Fitting a nanobody to a DUF1822 protein

A surface that mixes greasy side chains with acidic ones poses a chemical problem: a binder must cover the former while leaving the latter in reach of water or polar partners. The target here, a DUF1822 family protein from Cyanophyceae, presents such a site along its strands and loops.

Target sequence: MILVVAFTPENDKEMNMLVEVRPTSGQIYLPPNLQLMALDEEGAVLMEAQTRSSNNFIQLQFSGFPGECFTVKVALGNISVSENFVI

Starting nanobody (VHH): QVQLQESGGGLVQAGGSLRLSCAASGSTFSINAMGWYRQAPGKEREFVATISRGGLKFYADSVKGRFTISRDNAKNTVYLQMNSLKPEDTAVYYCAVLALLRGRGGKPSDYWGQGTQVTVSS

Predicted complex (target, then binder):
């Protein structure tokens, strides 16, 4: 699986974030029940998406101000990976 | 204990606007991230928007570009500006403190306000 995180300006004060999970090269679909989460510094889940049987990708989109922190968590069954970001 | 008080709902024609407010009282130390959820008749409660303490804003795809979430931390209040309203936006809108939704067992009433009805006519 491939995690893509992109930052683009929304306006002169805010940034848009796109967080997307894609299949590895040669695969069409993600596994079912894959969770993608965005969390704040206290661990609260701010937004999440979950795959079903036929997802080519899943994604979260959100906005915020430079200097703010968030965590991306990707989970499947017993395995999870987290990455921290600063805007 | 935290109490949440939603206001600003009502009846509006399609294409119209409403602004919802949610004031939190009780414990100021527990209020970090806030969210709006909605429940239409016969459906499960669904995510609308969340805002972190620092101002990260998240929206459901169905409302992005039309709804804006904001907060006033000094007043412990979160707002939902709803523009370009559609009949499918008709629901009871609930405010929530996100940490309480994840960190506490208990009744749903411990996590949510009473809700405010939004009705969009065609």
């Amino acid at each position: 699986m491939i995690l893509v995180v992109a930052f683009t300006p929304e306006n002169d004060k805010e940034m848009n974030m796109l967080v997307e999970v894609r299949p590895t090269s040669g695969q069409i679909y993600l596994p079912p029940n894959l969770q993608l989460m965005a969390l704040d510094e206290e661990g609260a889940v701010l937004m999440e998406a979950q795959t079903r049987s036929s997802n080519n990708f899943i994604q979260l989109q959100f906005s915020g101000f430079p200097g703010e922190c968030f965590t991306v968590k990707v989970a499947l069954g017993n395995i999870s990976v987290s990455e921290n970001f600063v805007i | 204990q935290v109490q949440l008080q939603e206001s600003g709902g009502g009846l509006v024609q399609a294409g119209g606007s409403l602004r919802l407010s949610c004031a939190a009282s009780g414990s100021t130390f527990s209020i970090n991230a806030m969210g709006w959820y909605r429940q239409a008749p016969g459906k499960e409660r669904e995510f609308v928007a969340t805002i972190s303490r620092g101002g990260l804003k998240f929206y459901a795809d169905s409302v992005k570009g039309r709804f804006t979430i904001s907060r006033d931390n000094a007043k412990n209040t979160v707002y939902l500006q709803m523009n370009s309203l559609k009949p499918e936006d008709t629901a009871v809108y609930y405010c929530a403190v996100l940490a309480l939704l994840r960190g506490r067992g208990g009744k749903p009433s411990d996590y949510w306000g009473q809700g405010t009805q939004v009705t969009v006519s065609s």

All structures and binding effects described here are computed, and only experiments could confirm them. Numbering is sequential along each chain and follows no antibody scheme.

At the start, the nanobody's CDR2 loop supplies much of the interface, with help from CDR1, CDR3 and the framework. Each candidate is built from, and compared with, the best design so far, called the parent. Swapped residues always belong to the binder.

Candidate 1. Leucine in place of Thr50 and asparagine in place of Lys57 are predicted to diminish binding. In the parent's CDR2, Thr50 hydrogen-bonds to the backbone of target Leu46, while Lys57 forms a salt bridge with target Glu14 and a backbone hydrogen bond with Ser63. The candidate cannot be placed reliably, so losing either side-chain interaction is only a possible cause. The parent stays.

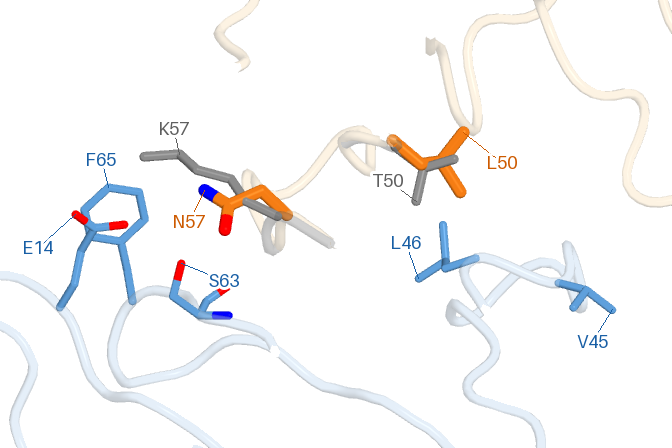
Asparagine for Lys57 and leucine for Thr50, laid onto the parent's pose, with old side chains gray, new ones orange, and target residues including Glu14, Leu46 and Ser63 blue. Throughout, dashed lines are the polar contacts of just the one model drawn; the description keeps to bonds found in a majority of the models.

Candidate 2. Leucine in place of Thr50 and aspartate in place of Leu101 are predicted to boost binding greatly. Leu50 trades the hydrogen bond for a glancing contact with target Leu46 and Met47, both suitably nonpolar. Position 101, in CDR3, has no steady partner before or after. Binder Asn32 also gains hydrogen bonds to target Asp40 and Glu42 and contact with Ala44. Neither swap can be credited alone, and both carry forward.

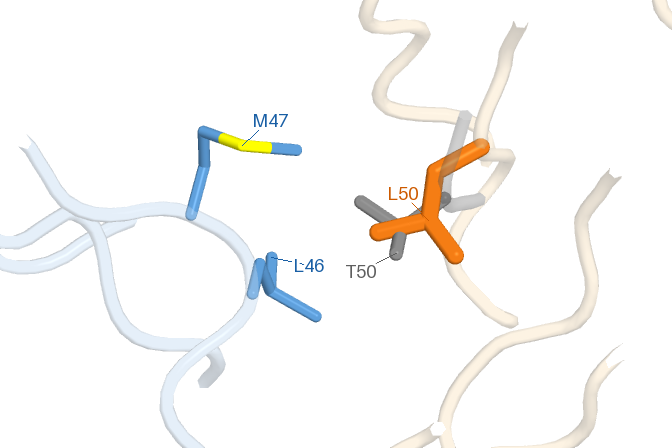
Leucine for Thr50, beside target Leu46 and Met47.

Candidate 3. With glutamate in place of Leu56 and threonine in place of Ser109, the predicted effect is strongly negative. Leu56 rests against target Phe62, whereas Ser109 in CDR3 makes no lasting contact. No dependable pose emerges, plausibly because a carboxylate suits neither that aromatic ring nor nearby target Glu68. Both swaps are dropped.

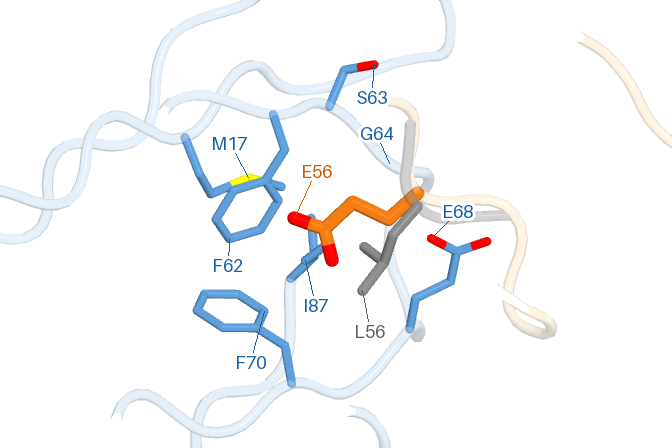
Glutamate for Leu56, laid onto the parent's pose near target Phe62, Glu68 and Phe70.

Candidate 4. Histidine in place of Leu56 is strongly disfavored by the calculation. This swap alone leaves the binding geometry uncertain, so the parent stays. Together with the glutamate result, it suggests that target Phe62 prefers a nonpolar neighbor.

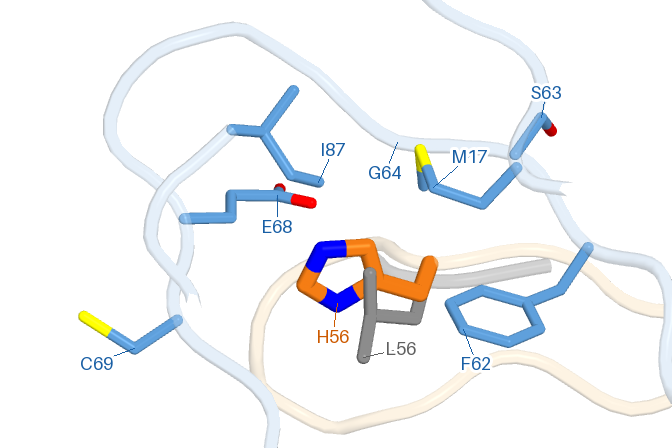
Histidine for Leu56, laid onto the parent's pose near target Met17, Phe62 and Glu68.

Candidate 5. Tryptophan in place of Leu50 and glutamate in place of Phe58 are predicted to diminish binding sharply. Phe58, in CDR2, covers a hydrophobic patch formed by target Ala38, Leu46, Met47 and Phe62. Burying a charge there should be costly, and tryptophan may crowd the spot beside it, but there is no trustworthy pose to check. Neither is kept.

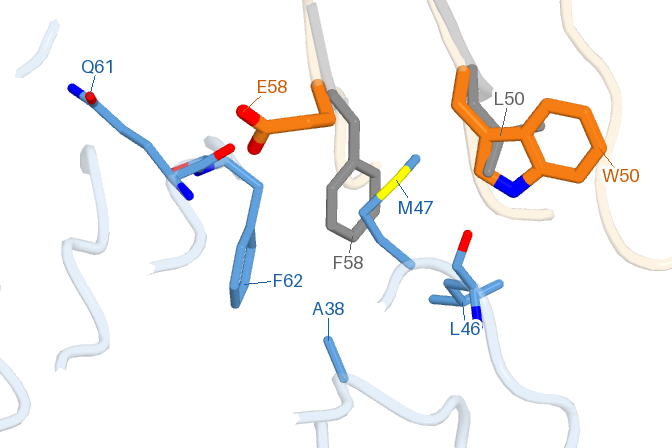
Glutamate for Phe58 and tryptophan for Leu50, laid onto the parent's pose by target Ala38, Leu46, Met47 and Phe62.

Candidate 6. For threonine in place of Lys57, the predicted effect is large and negative. The complex becomes poorly defined, and lysine stays. Threonine could still make the backbone bond to target Ser63, so the likelier loss is the salt bridge to Glu14, which asparagine in candidate 1 also cannot form.

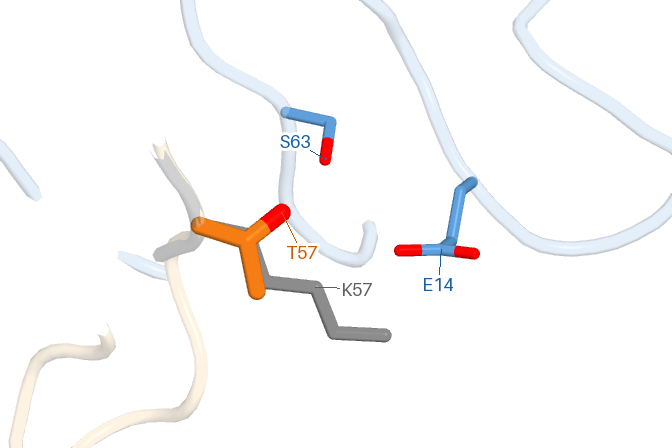
Threonine for Lys57, laid onto the parent's pose with target Glu14 and Ser63.

Candidate 7. The calculation favors arginine in place of Asn32 together with tyrosine in place of Gly55. In CDR1, Arg32 exchanges asparagine's hydrogen bonds for a salt bridge to target Asp40 and lies against Glu42 and Ala44. In CDR2, glycine only grazes target Ser63, Gly64 and Glu68, whereas tyrosine reaches Phe65. Charge pairing, aromatic packing or both may be responsible. This becomes the parent.

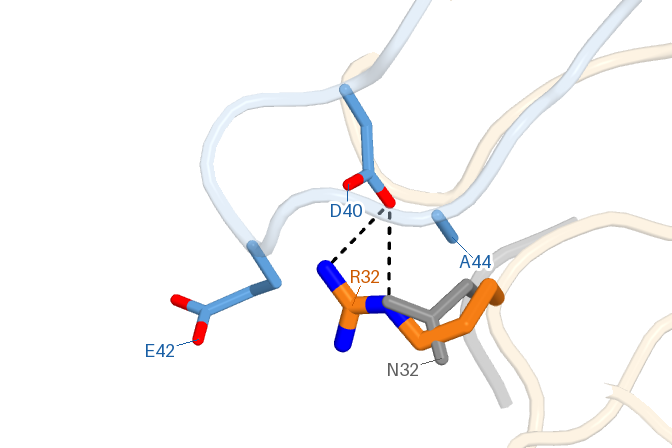
Arginine for Asn32, with target Asp40, Glu42 and Ala44.

Candidate 8. Methionine in place of Tyr55 and leucine in place of Phe58 are heavily disfavored by the calculation. The rings that meet target Phe65 and the hydrophobic patch both disappear, and no convincing pose remains. Greasiness alone seems insufficient for at least one of these positions. The parent stands.

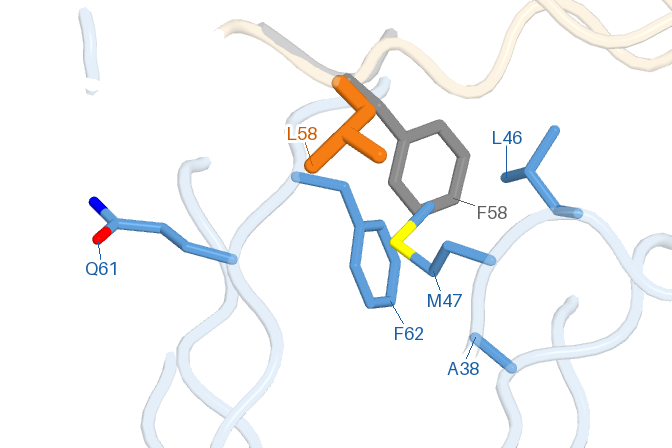
Leucine for Phe58, with target Ala38, Leu46, Met47 and Phe62.

Candidate 9. Leucine in place of Ser52 and histidine in place of Leu98 have a strongly negative predicted effect. Ser52 in CDR2 sits against target Leu46, and Leu98 in CDR3 brushes Val45 and Leu46. Extra bulk at 52 or polarity at 98 could interfere, though the modelled complex is too uncertain to say. Both are discarded.

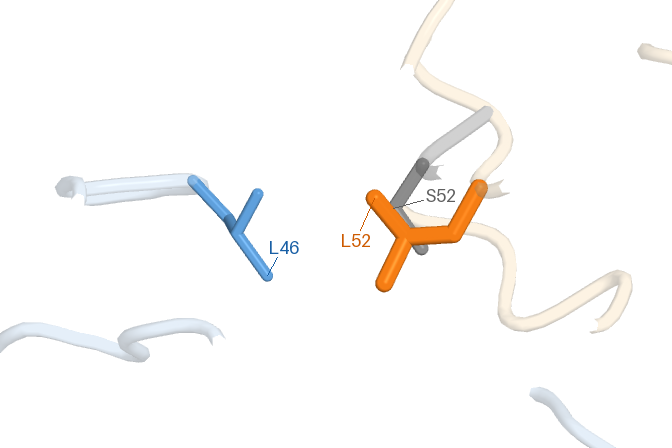
Leucine for Ser52, beside target Leu46.

Candidate 10. Alanine in place of Leu100 leaves predicted binding essentially unchanged. Neither side chain holds a steady target contact from this CDR3 position, so trimming it apparently costs little in this parent. Leucine stays.

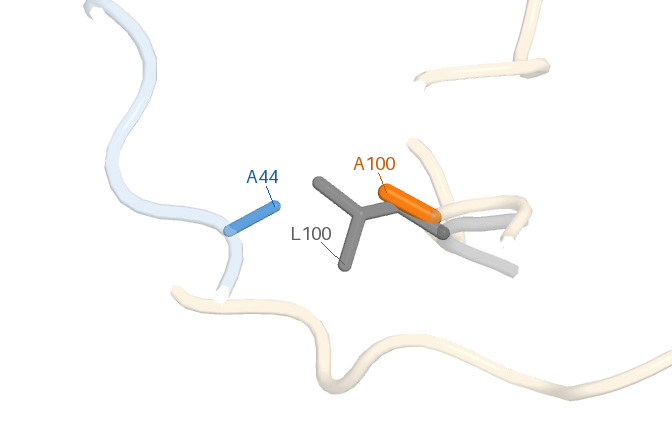
Alanine for Leu100, near target Ala44.

Candidate 11. With methionine in place of Leu98, the predicted effect is neutral. Methionine settles against target Leu46, which leucine only skims, yet the closer contact brings no clear benefit. The swap is not adopted.

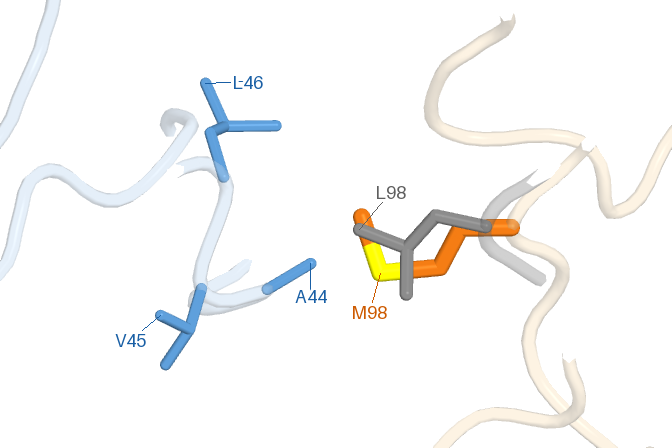
Methionine for Leu98, with target Ala44, Val45 and Leu46.

Candidate 12. Lysines in place of both Gly54 and Phe58 are predicted to diminish binding severely. Gly54 lightly touches target Glu68, where a positive charge might be welcome, but Lys58 would bring charge to the hydrophobic patch. That is a plausible cause, although no reliable pose confirms it. The parent remains.

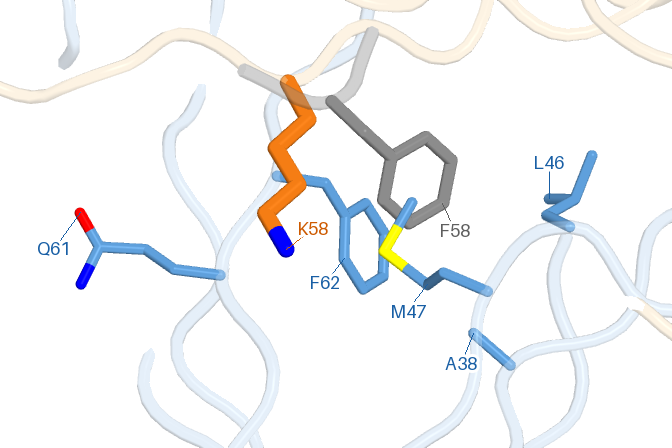
Lysine for Phe58, with target Ala38, Leu46, Met47 and Phe62.

Candidate 13. Isoleucine in place of Leu98 is predicted to boost binding. A faint touch becomes packing against target Leu46, and binder Leu56 gains contact with target Glu68. Because methionine also reaches Leu46 without benefit, isoleucine's stiffer, beta-branched shape may matter more than the contact itself. Ile98 carries forward.

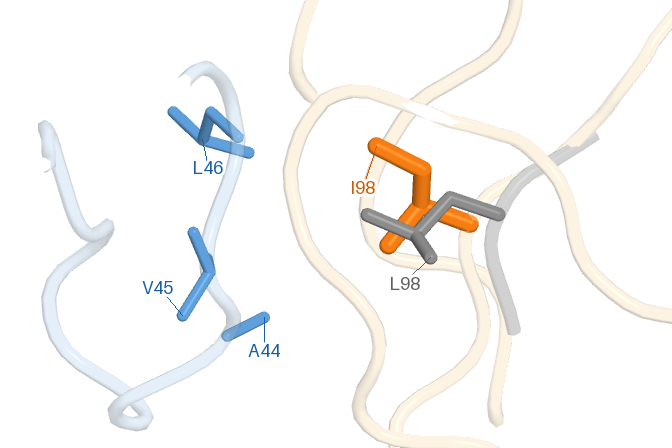
Isoleucine for Leu98, with target Ala44, Val45 and Leu46.

Candidate 14. The calculation strongly disfavors methionine in place of Phe58 combined with tyrosine in place of Ile98. Both parent residues lean on target Leu46, and the candidate finds no well-defined position. Losing the ring at 58 or adding bulk at 98 could explain this. Neither swap is retained.

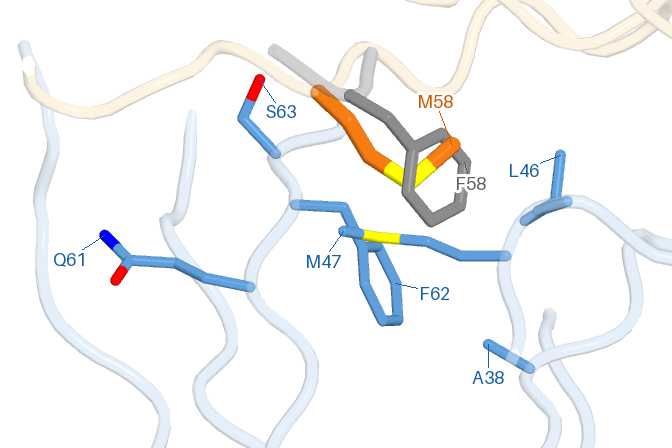
Methionine for Phe58, with target Ala38, Leu46, Met47 and Phe62.

Candidate 15. Valine in place of Leu50 and methionine in place of Phe58 are predicted to diminish binding greatly. Valine preserves leucine's contact with target Leu46, but Met58 keeps only Met47 from the hydrophobic patch. The nanobody shifts, and its Arg32 loses target Asp40, Glu42 and Ala44. Binder Ser52 now meets Asp40, binder Leu56 meets Leu46, and binder Arg53 forms a salt bridge with Glu42, apparently without compensating. The parent stays.

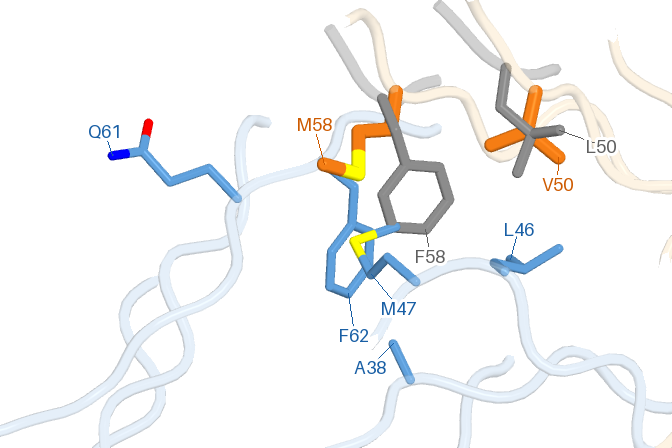
Methionine for Phe58 and valine for Leu50, with target Ala38, Leu46, Met47 and Phe62.

Candidate 16. Asparagine in place of Arg32 and threonine in place of Asp110 make little predicted difference. Asn32 replaces the salt bridge with hydrogen bonds to target Asp40 and Glu42, while position 110 has no steady partner either way. Binder Arg53 gains a salt bridge to Glu42, and binder Pro108 takes over from Leu100 against target Ala44. These exchanges may balance out, and the parent is retained.

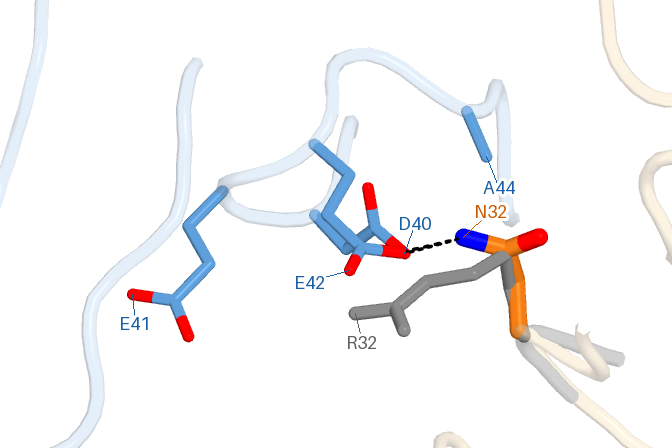
Asparagine for Arg32, with target Asp40, Glu41, Glu42 and Ala44.

The best design overall is candidate 13, carrying Arg32, Leu50, Tyr55, Ile98 and Asp101. It is predicted to bind far better than the starting nanobody, with a confidently modelled interface.

Final sequence: QVQLQESGGGLVQAGGSLRLSCAASGSTFSIRAMGWYRQAPGKEREFVALISRGYLKFYADSVKGRFTISRDNAKNTVYLQMNSLKPEDTAVYYCAVIALDRGRGGKPSDYWGQGTQVTVSS

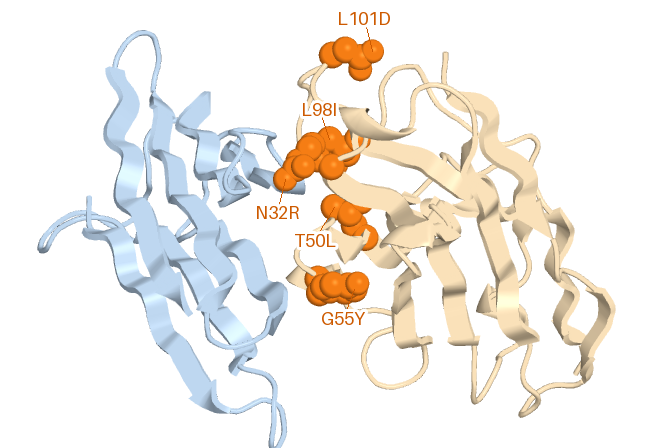
The whole final complex, with the target pale blue, the binder pale orange, and side chains that differ from the start as orange spheres.

For this target, the predictions favor a hydrophobic center built on CDR2. Binder Phe58 covers target Ala38, Leu46, Met47 and Phe62, and every candidate replacing it fares far worse, although always with a second swap. Binder Leu56 adds nonpolar contact with Phe62, while binder Leu50, small Ser52 and branched Ile98 gather around Leu46.

Around that center, they favor binder Lys57 opposite target Glu14, and either arginine or asparagine at position 32 facing target Asp40 and Glu42. Binder Tyr55 against target Phe65 looks useful, though it is never tested alone. Framework Phe47 and Lys64 contact target Met47 and Gln61, respectively, and are never varied. The predictions argue against polar side chains at 56, removing the positive charge at 57 or the ring at 58, and, more tentatively, crowding target Leu46 with larger residues at 50, 52 or 98.